Antibody Fv variants against a Burkholderiales fibronectin type-III domain-containing protein

The target is a fibronectin type-III domain-containing protein from Burkholderiales: MTAFTRSFLLRSVAALIISGSLAACGGGGDVTVVASPAVAPLTLALTRVGPEAVQVDWSDDSYVASFQVVRDGYPLATVTTTSLVDASVLVNETYCYQVQGYDAAGQLVAATSSGCITIIP

The starting Fv, numbered sequentially along each chain, is: VH: QVQLQESGAGLVKPSETLSLTCGVAGGSIRGNPWSWIRQPPGKGLEWIGEIFVGVGASYNPSLKSRVTISVDTSKSQFSLKLSSVTAADTAVYYCARAGRLRYNYSGFDYWGQGTLVTVSS VL: DIQMTQSPSILSASVGDRVTITCRASQSISNRLAWYQQKPGKAPTLVIYDASTLQSGVPSRFSGTESGTEFTLTISSLQPDDFATYYCQQYYSARITFGQGTKLEIK

Modelled complex:
Amino acid sequence: MTAFTRSFLLRSVAALIISGSLAACGGGGDVTVVASPAVAPLTLALTRVGPEAVQVDWSDDSYVASFQVVRDGYPLATVTTTSLVDASVLVNETYCYQVQGYDAAGQLVAATSSGCITIIP
Amino acid sequence: QVQLQESGAGLVKPSETLSLTCGVAGGSIRGNPWSWIRQPPGKGLEWIGEIFVGVGASYNPSLKSRVTISVDTSKSQFSLKLSSVTAADTAVYYCARAGRLRYNYSGFDYWGQGTLVTVSS
Amino acid sequence: DIQMTQSPSILSASVGDRVTITCRASQSISNRLAWYQQKPGKAPTLVIYDASTLQSGVPSRFSGTESGTEFTLTISSLQPDDFATYYCQQYYSARITFGQGTKLEIK
């Protein structure tokens, strides 16, 4: 089993909407607003699938080339699927997950909110 | 508290496989990621890859085609195999643990003493 | 790939000096950065994690700060035990990378 690591950029390029023009070309507007790239929201589901196993599921996005599953701030795994079984959890512990989606250039373009699960015996 | 110890042959012939084992004492091998890191003499640190029991392994892309990291939980050990070695693979090899706090992971909080592996005819 | 660039490569200083070592990430990495100290012939030891959190047992003269993609390790009053090589390391990405190192040596 091999987890996959990626260089990452934290900006969505595909969803960026820039009001006005970046160029002083005189198209009528002389104010250029460059917004930070938007990160598209993904859905997250956490399911207890064994005494020490959590299934992490998330929604797909057509701009994502790979996903990084982050647990408690640690980049746990990089995958191209929309699901991961985390069998490294312990009873009576709480784990919080977020999934980050990166495009082929390594830029962050999608992410879940953080979701948490407590492993009850 | 946690102690790590590298073991394996200190001399490896070119084109053969470098093989090391890290013994973990004073703590569980589950619940933390475990890394191999190397340092050529007089040079900086290079991350090789990691194993996380119940999740999988991840590798430095520059070494990925030649690296396998595995774990034997019954022996509380994890291992490195690096195939097709050359003189450029001569280095001190460290095993290390990524520390875990309740809501966060730290950097590498425990390291082995390191073992020099020389690639020479 | 997240490159970590340290400066300076070599820093000469005297006991009692305030010294600053910097590390710049090639992209935003949040606070997911660690600092290590390494003495010759020894394994690295963790000094700071999460950019500014002091590892247990590390003297309070060590501190870390961040501003954007620039991270700084400061030793407020250099002691003889502090002459070593220092490495930064990001763990924002699963592909972990280190800076190339800063050798802190006696002037």
């Amino acid at each position: 089993m091999t987890a996959f690591t990626r260089s990452f950029l934290l900006r969505s390029v595909a969803a960026l909407i820039i009001s006005g023009s970046l160029a002083a070309c005189g198209g009528g507007g002389d104010v250029t607003v460059v917004a930070s790239p938007a990160v598209a929201p993904l859905t997250l589901a956490l399911t207890r699938v064994g005494p020490e196993a959590v299934q992490v599921d998330w929604s797909d996005d057509s701009y994502v080339a790979s996903f990084q599953v982050v647990r408690d701030g640690y980049p746990l795994a990089t995958v191209t699927t929309t699901s991961l079984v985390d069998a490294s959890v312990l009873v009576n512990e709480t784990y919080c997950y977020q999934v980050q989606g990166y495009d082929a250039a390594g830029q962050l373009v999608a992410a879940t909110s953080s979701g948490c699960i407590t492993i009850i015996p | 508290q946690v102690q790590l110890q590298e073991s394996g042959a200190g001399l490896v012939k070119p084109s053969e496989t470098l093989s090391l084992t890290c013994g973990v004492a004073g703590g569980s091998i589950r619940g933390n990621p475990w890394s191999w890191i190397r340092q050529p003499p007089g040079k900086g640190l290079e991350w090789i890859g990691e194993i996380f029991v119940g999740v999988g392994a991840s590798y430095n892309p520059s070494l990925k085609s030649r690296v396998t990291i595995s774990v034997d939980t019954s022996k509380s050990q994890f291992s490195l195999k690096l195939s097709s070695v050359t003189a450029a693979d001569t280095a001190v090899y460290y095993c290390a643990r990524a520390g875990r706090l309740r809501y966060n992971y730290s950097g590498f909080d425990y390291w082995g003493q390191g073992t020099l592996v020389t690639v020479s005819s | 790939d997240i490159q970590m660039t340290q400066s300076p490569s070599i820093l000469s200083a005297s006991v009692g000096d305030r010294v600053t070592i910097t590390c710049r990430a090639s992209q935003s990495i949040s606070n997911r950065l660690a600092w290590y100290q390494q003495k010759p012939g020894k394994a690295p030891t963790l000094v700071i994690y999460d950019a500014s959190t002091l590892q247990s047992g590390v003297p309070s003269r060590f501190s870390g700060t961040e501003s954007g993609t620039e991270f700084t390790l400061t030793i407020s009053s250099l002691q003889p035990d502090d002459f070593a090589t220092y490495y930064c390391q990001q763990y924002y990405s699963a592909r972990i990378t280190f800076g190339q190192g800063t050798k802190l040596e006696i002037k």

All structures and binding effects here are model predictions, and experiments might show otherwise.

1. What does VL Y92N + A94Y do to the starting design? The mutant is far less likely to bind, by the model. In the parent sequence, both backbones hydrogen-bond to target Gln68, and VL Ala94 rests against target Pro75. The mutant cannot be placed reliably, so crowding by the larger tyrosine is only a guess.

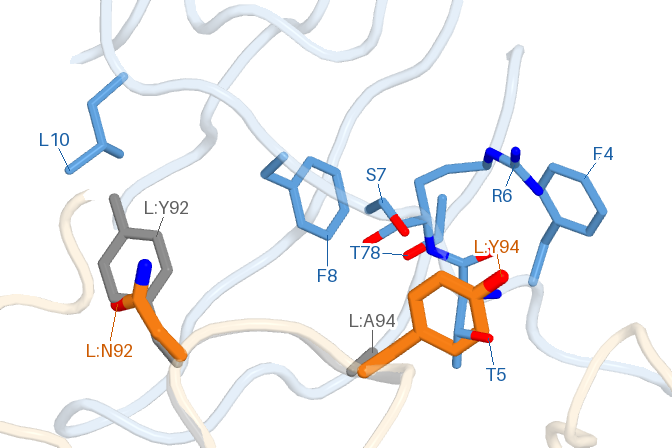
VL Y92N + A94Y is laid onto the parent pose near target Phe4, Ser7 and Thr78, with old side chains gray, new ones orange and target residues blue. Here and below, any dashes link polar atoms that lie close in one sampled model; the description keeps to bonds found in a majority of the models.

2. How does VH F52L + S58N fare? It is expected to enhance affinity and becomes the parent sequence. Leucine keeps phenylalanine's contacts with target Leu76 and Ser88, while asparagine makes a hydrogen bond to the target Leu76 backbone that the shorter serine lacks. The Fv shifts, and VH Arg100 gains a salt bridge to target Asp72. Either substitution could be responsible.

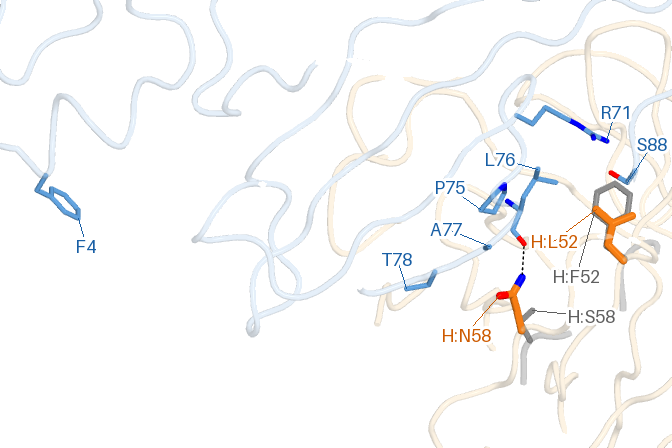
VH F52L + S58N is shown with target Leu76, Ala77 and Ser88.

3. What follows from VH Y105F + VL Y91R? Predicted affinity falls. Phenylalanine lacks tyrosine's hydroxyl, and the hydrogen bond to target Arg71 disappears. The new arginine lies against target Tyr74, but the Fv moves and VH Asn58 loses its bond to the target backbone.

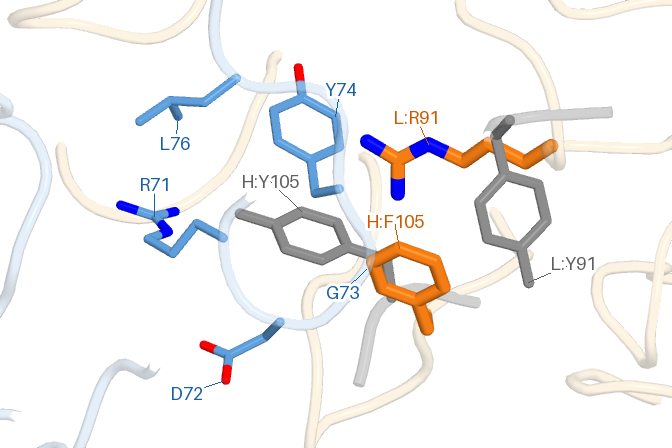
VH Y105F + VL Y91R appears beside target Arg71, Gly73 and Tyr74.

4. And VH G99P + Y105F? By the model, binding is less likely. Neither glycine nor proline at VH 99 holds a target contact, while the bond to target Arg71 and the salt bridge to target Asp72 are lost. Y105F is a shared suspect in these two mutants, though it is not tested alone.

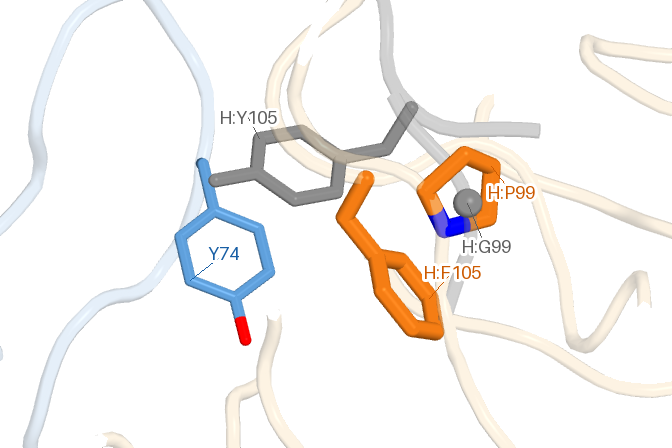
VH G99P + Y105F is shown at target Tyr74, with the old binder laid onto the new pose.

5. What happens with VH N58W + R100Y? A large loss of affinity is expected. In the parent sequence, VH Asn58 bonds to the target backbone, and VH Arg100 pairs with target Asp72 and Glu93. The mutant has no dependable structure, but a neutral tyrosine cannot replace those salt bridges.

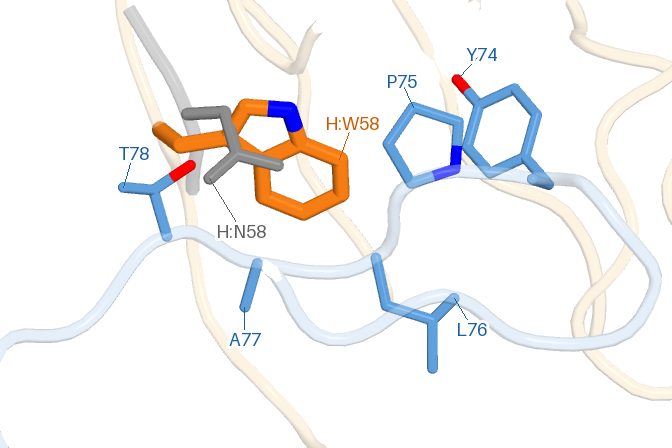
VH N58W is laid onto the parent pose beside target Pro75, Leu76 and Ala77.

6. How does the interface respond to VH G31T + E50D? The pair is expected to reduce affinity. VH 31 contributes little contact before or after. VH Glu50 hydrogen-bonds to target Tyr74, whereas aspartate, one carbon shorter, only grazes it, so reach may matter. VH Arg100 also loses both salt bridges.

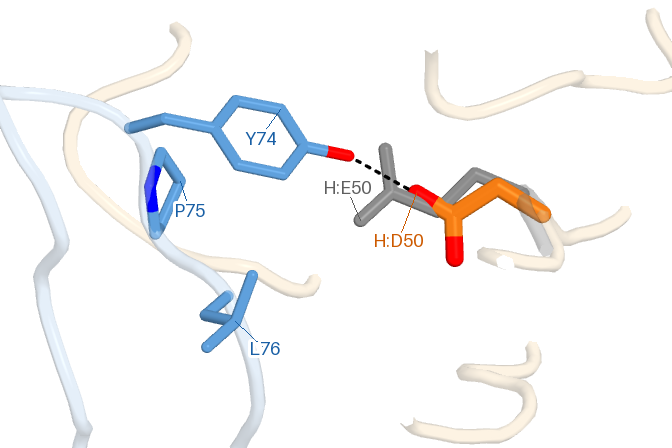
VH E50D is drawn with target Tyr74, Pro75 and Leu76.

7. What about VH L52Q + V53T? The model makes binding much less likely. VH Leu52 sits against target Leu76 and Ser88, while VH Val53 is peripheral. A polar amide may suit the target leucine poorly, although there is no trustworthy pose to confirm this.

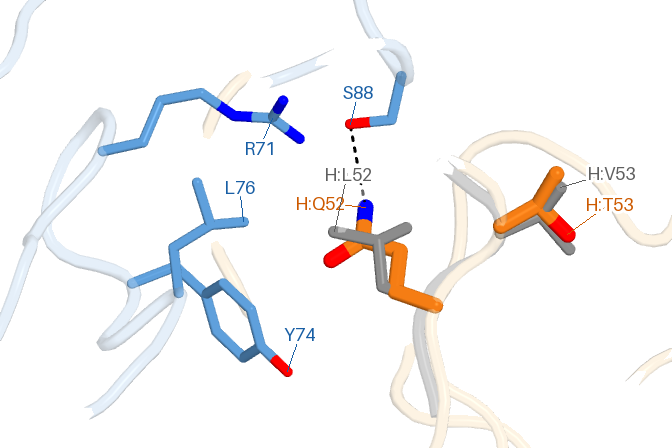
VH L52Q + V53T appears near target Leu76 and Ser88.

8. Where does VH L52F + VL Y91K lead? Expected affinity drops sharply, and the binding mode is uncertain. The starting design accommodates phenylalanine at VH 52, which casts suspicion on lysine, a new charge where VL Tyr91 skims target Gly73, Tyr74 and Pro75. The paired substitutions leave that unproven.

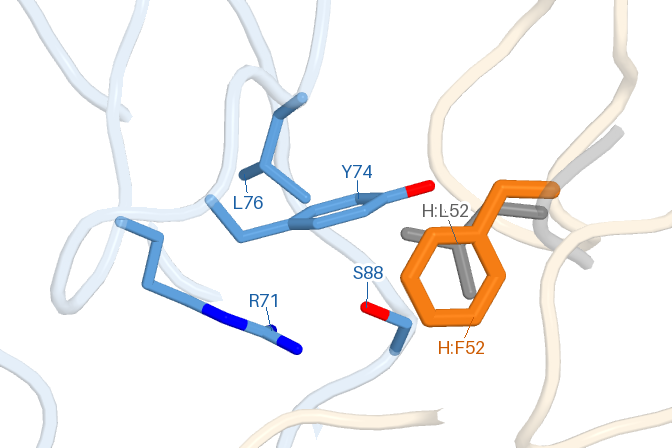
VH L52F is shown among target Tyr74, Leu76 and Ser88.

9. What is the effect of VH A98F + R100V? This mutant is less likely to bind, by the model. Phenylalanine meets target Tyr74 as alanine does. Valine, however, keeps none of arginine's contacts with target Asp72, Glu93, Thr94 and Tyr95, plausibly because it is short and uncharged.

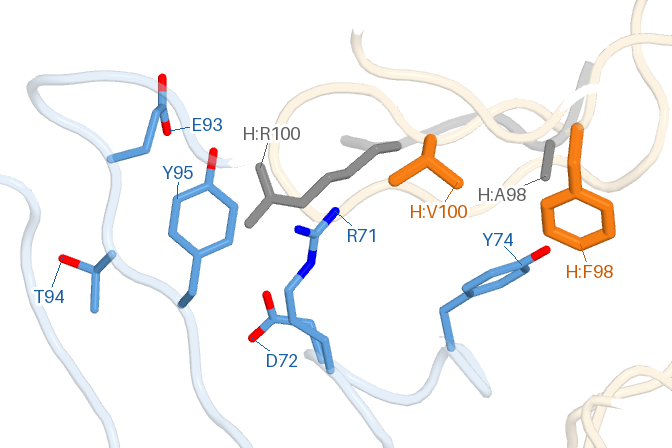
VH A98F + R100V is drawn with target Asp72, Tyr74, Glu93 and Tyr95.

10. How does VH Y105L + VL R32E compare? It is expected to reduce affinity greatly. In the parent sequence, VH Tyr105 bonds to target Arg71 and leans on target Tyr74, while VL Arg32 bonds to the target Gly73 backbone. No reliable complex emerges, perhaps because both substitutions remove hydrogen-bond donors.

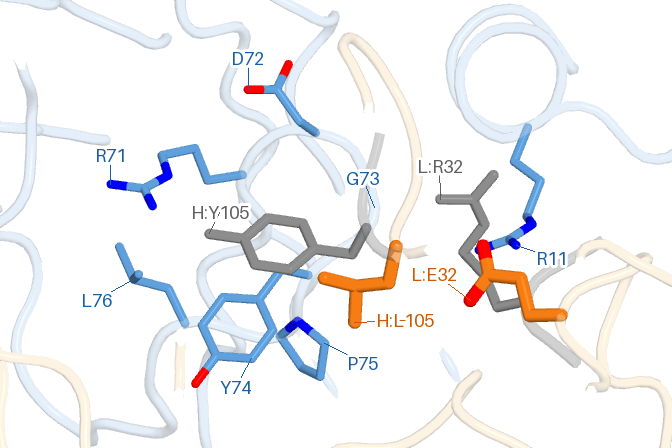
VH Y105L + VL R32E appears beside target Arg71, Asp72, Gly73 and Tyr74.

11. What comes of VL Y92N + S93Y? Modelled binding becomes less likely. VL 92 loses its backbone bond to target Gln68, the new tyrosine only brushes target Pro75, and the Fv shifts. Since Y92N permits a pose here, A94Y may explain the first mutant's larger setback, though the parent sequences differ.

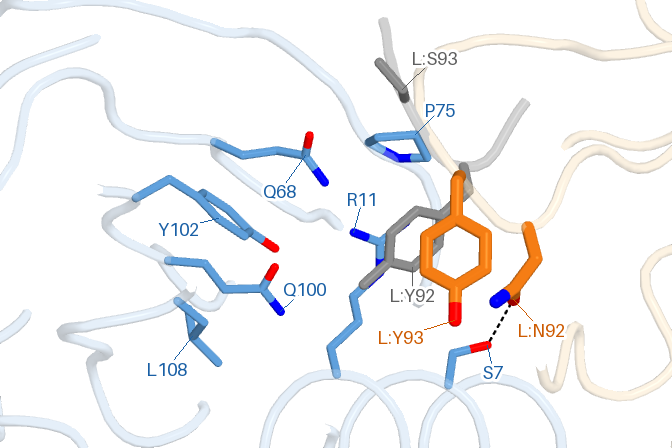
VL Y92N + S93Y is shown near target Gln68, Pro75 and Tyr102.

12. And VL S93I + I96L? This mutant is more likely to bind, by the model, and becomes the parent sequence. Where serine makes only glancing contacts, VL Ile93 settles against target Tyr102, while VL 96 stays in light contact with target Tyr74. Added nonpolar packing on an aromatic ring is a plausible cause, but neither substitution is isolated.

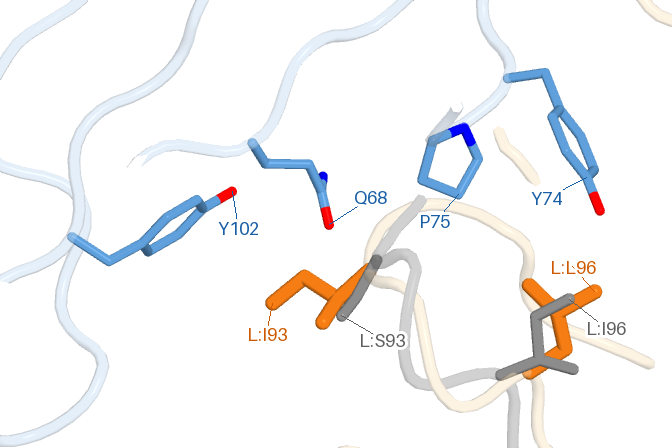
VL S93I + I96L is drawn with target Tyr74, Pro75 and Tyr102.

13. What does VH P33S + VL Y92D do? Predicted affinity falls steeply. The parent sequence sets VH Pro33 against target Tyr74 and bonds the VL Tyr92 backbone to target Gln68. Trading both rings for small polar groups may loosen these contacts, but the mutant's placement is too uncertain to tell.

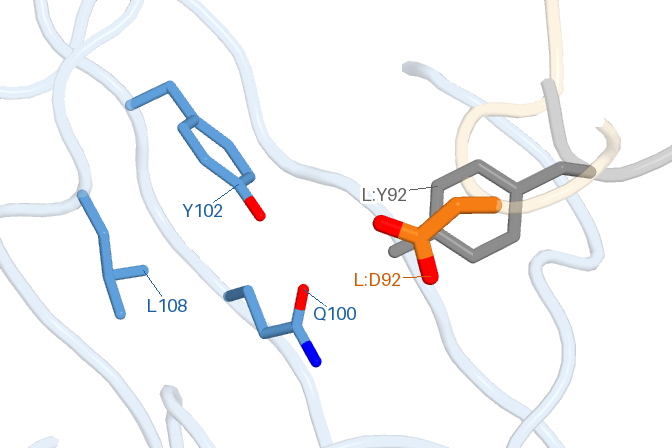
VL Y92D appears near target Gln100, Tyr102 and Leu108.

14. How does VH R100H + Y103D turn out? Reduced affinity is expected. Histidine, shorter and mostly neutral, hydrogen-bonds to target Asp72 but makes neither of arginine's salt bridges. Aspartate gives up tyrosine's packing on target Thr94 and lies near target Asp72, where like charges may repel.

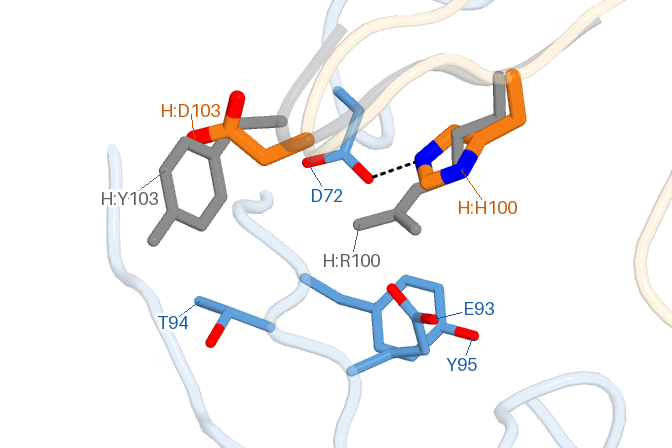
VH R100H + Y103D is shown with target Asp72, Glu93, Thr94 and Tyr95.

15. What about VH V55L + Y103N? The pair is expected to enhance affinity and is carried into the parent sequence. Valine's contact with target Asp86 gives way to leucine's with target Leu76 and Leu84, probably a better hydrophobic match. Asparagine retains the contact with target Thr94 and may also contribute.

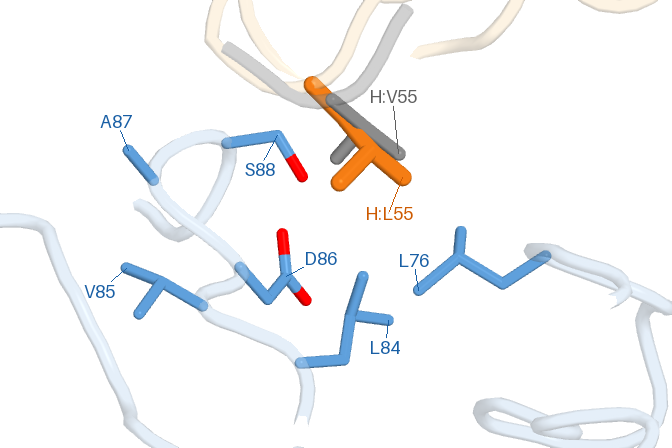
VH V55L is drawn beside target Leu76, Leu84 and Asp86.

16. What happens with VH E50M + A98V? Predicted affinity is essentially unchanged, so the parent sequence stays. Methionine loses glutamate's hydrogen bond to target Tyr74 but lies against both that ring and target Leu76, while valine keeps alanine's contact with the ring. Added packing may offset the lost bond.

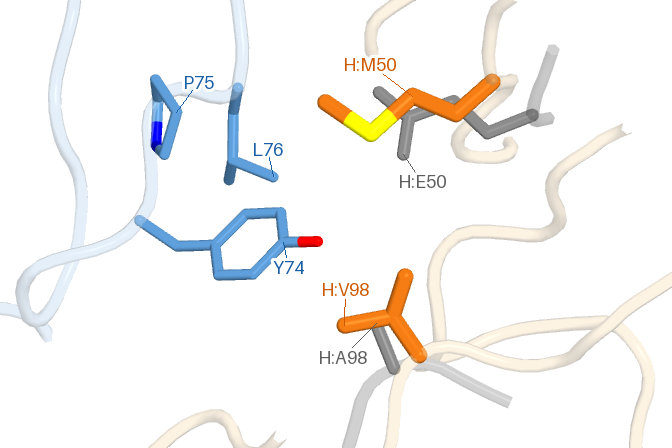
VH E50M + A98V appears with target Tyr74, Pro75 and Leu76.

The best design is mutant 15, which carries VH F52L + S58N + V55L + Y103N and VL S93I + I96L. By the model, it is far more likely to bind than the start.

Its sequence is: VH: QVQLQESGAGLVKPSETLSLTCGVAGGSIRGNPWSWIRQPPGKGLEWIGEILVGLGANYNPSLKSRVTISVDTSKSQFSLKLSSVTAADTAVYYCARAGRLRNNYSGFDYWGQGTLVTVSS VL: DIQMTQSPSILSASVGDRVTITCRASQSISNRLAWYQQKPGKAPTLVIYDASTLQSGVPSRFSGTESGTEFTLTISSLQPDDFATYYCQQYYIARLTFGQGTKLEIK

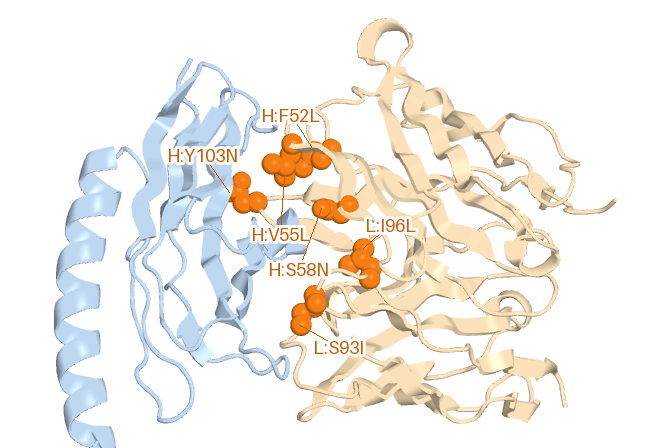
The whole final complex shows the target in pale blue, the binder in pale orange and side chains that differ from the start as orange spheres.

What, then, does this target want from a binder? The predictions favor enclosing target Tyr74 with VH Pro33, Glu50, Ala98 and Tyr105 and VL Leu96. At VH 50, reach seems more important than charge. They also favor aliphatic side chains at VH 52 and 55, around target Leu76, Leu84 and Ser88, and at VL 93, against target Tyr102.

Among polar contacts, the predictions favor a long, positive arginine at VH 100 for target Asp72 and Glu93, and asparagine at VH 58 for the target Leu76 backbone. The best design also keeps backbone bonds from VH Gly54 to target Ala87 and from VL Tyr92 and Ala94 to target Gln68.

The predictions weigh against replacing VH Arg100, VH Tyr105 or VL Tyr92, shortening VH 50, making VH 52 polar, or putting a positive charge at VL 91. Because every mutant pairs two substitutions, each preference at a single position remains an inference.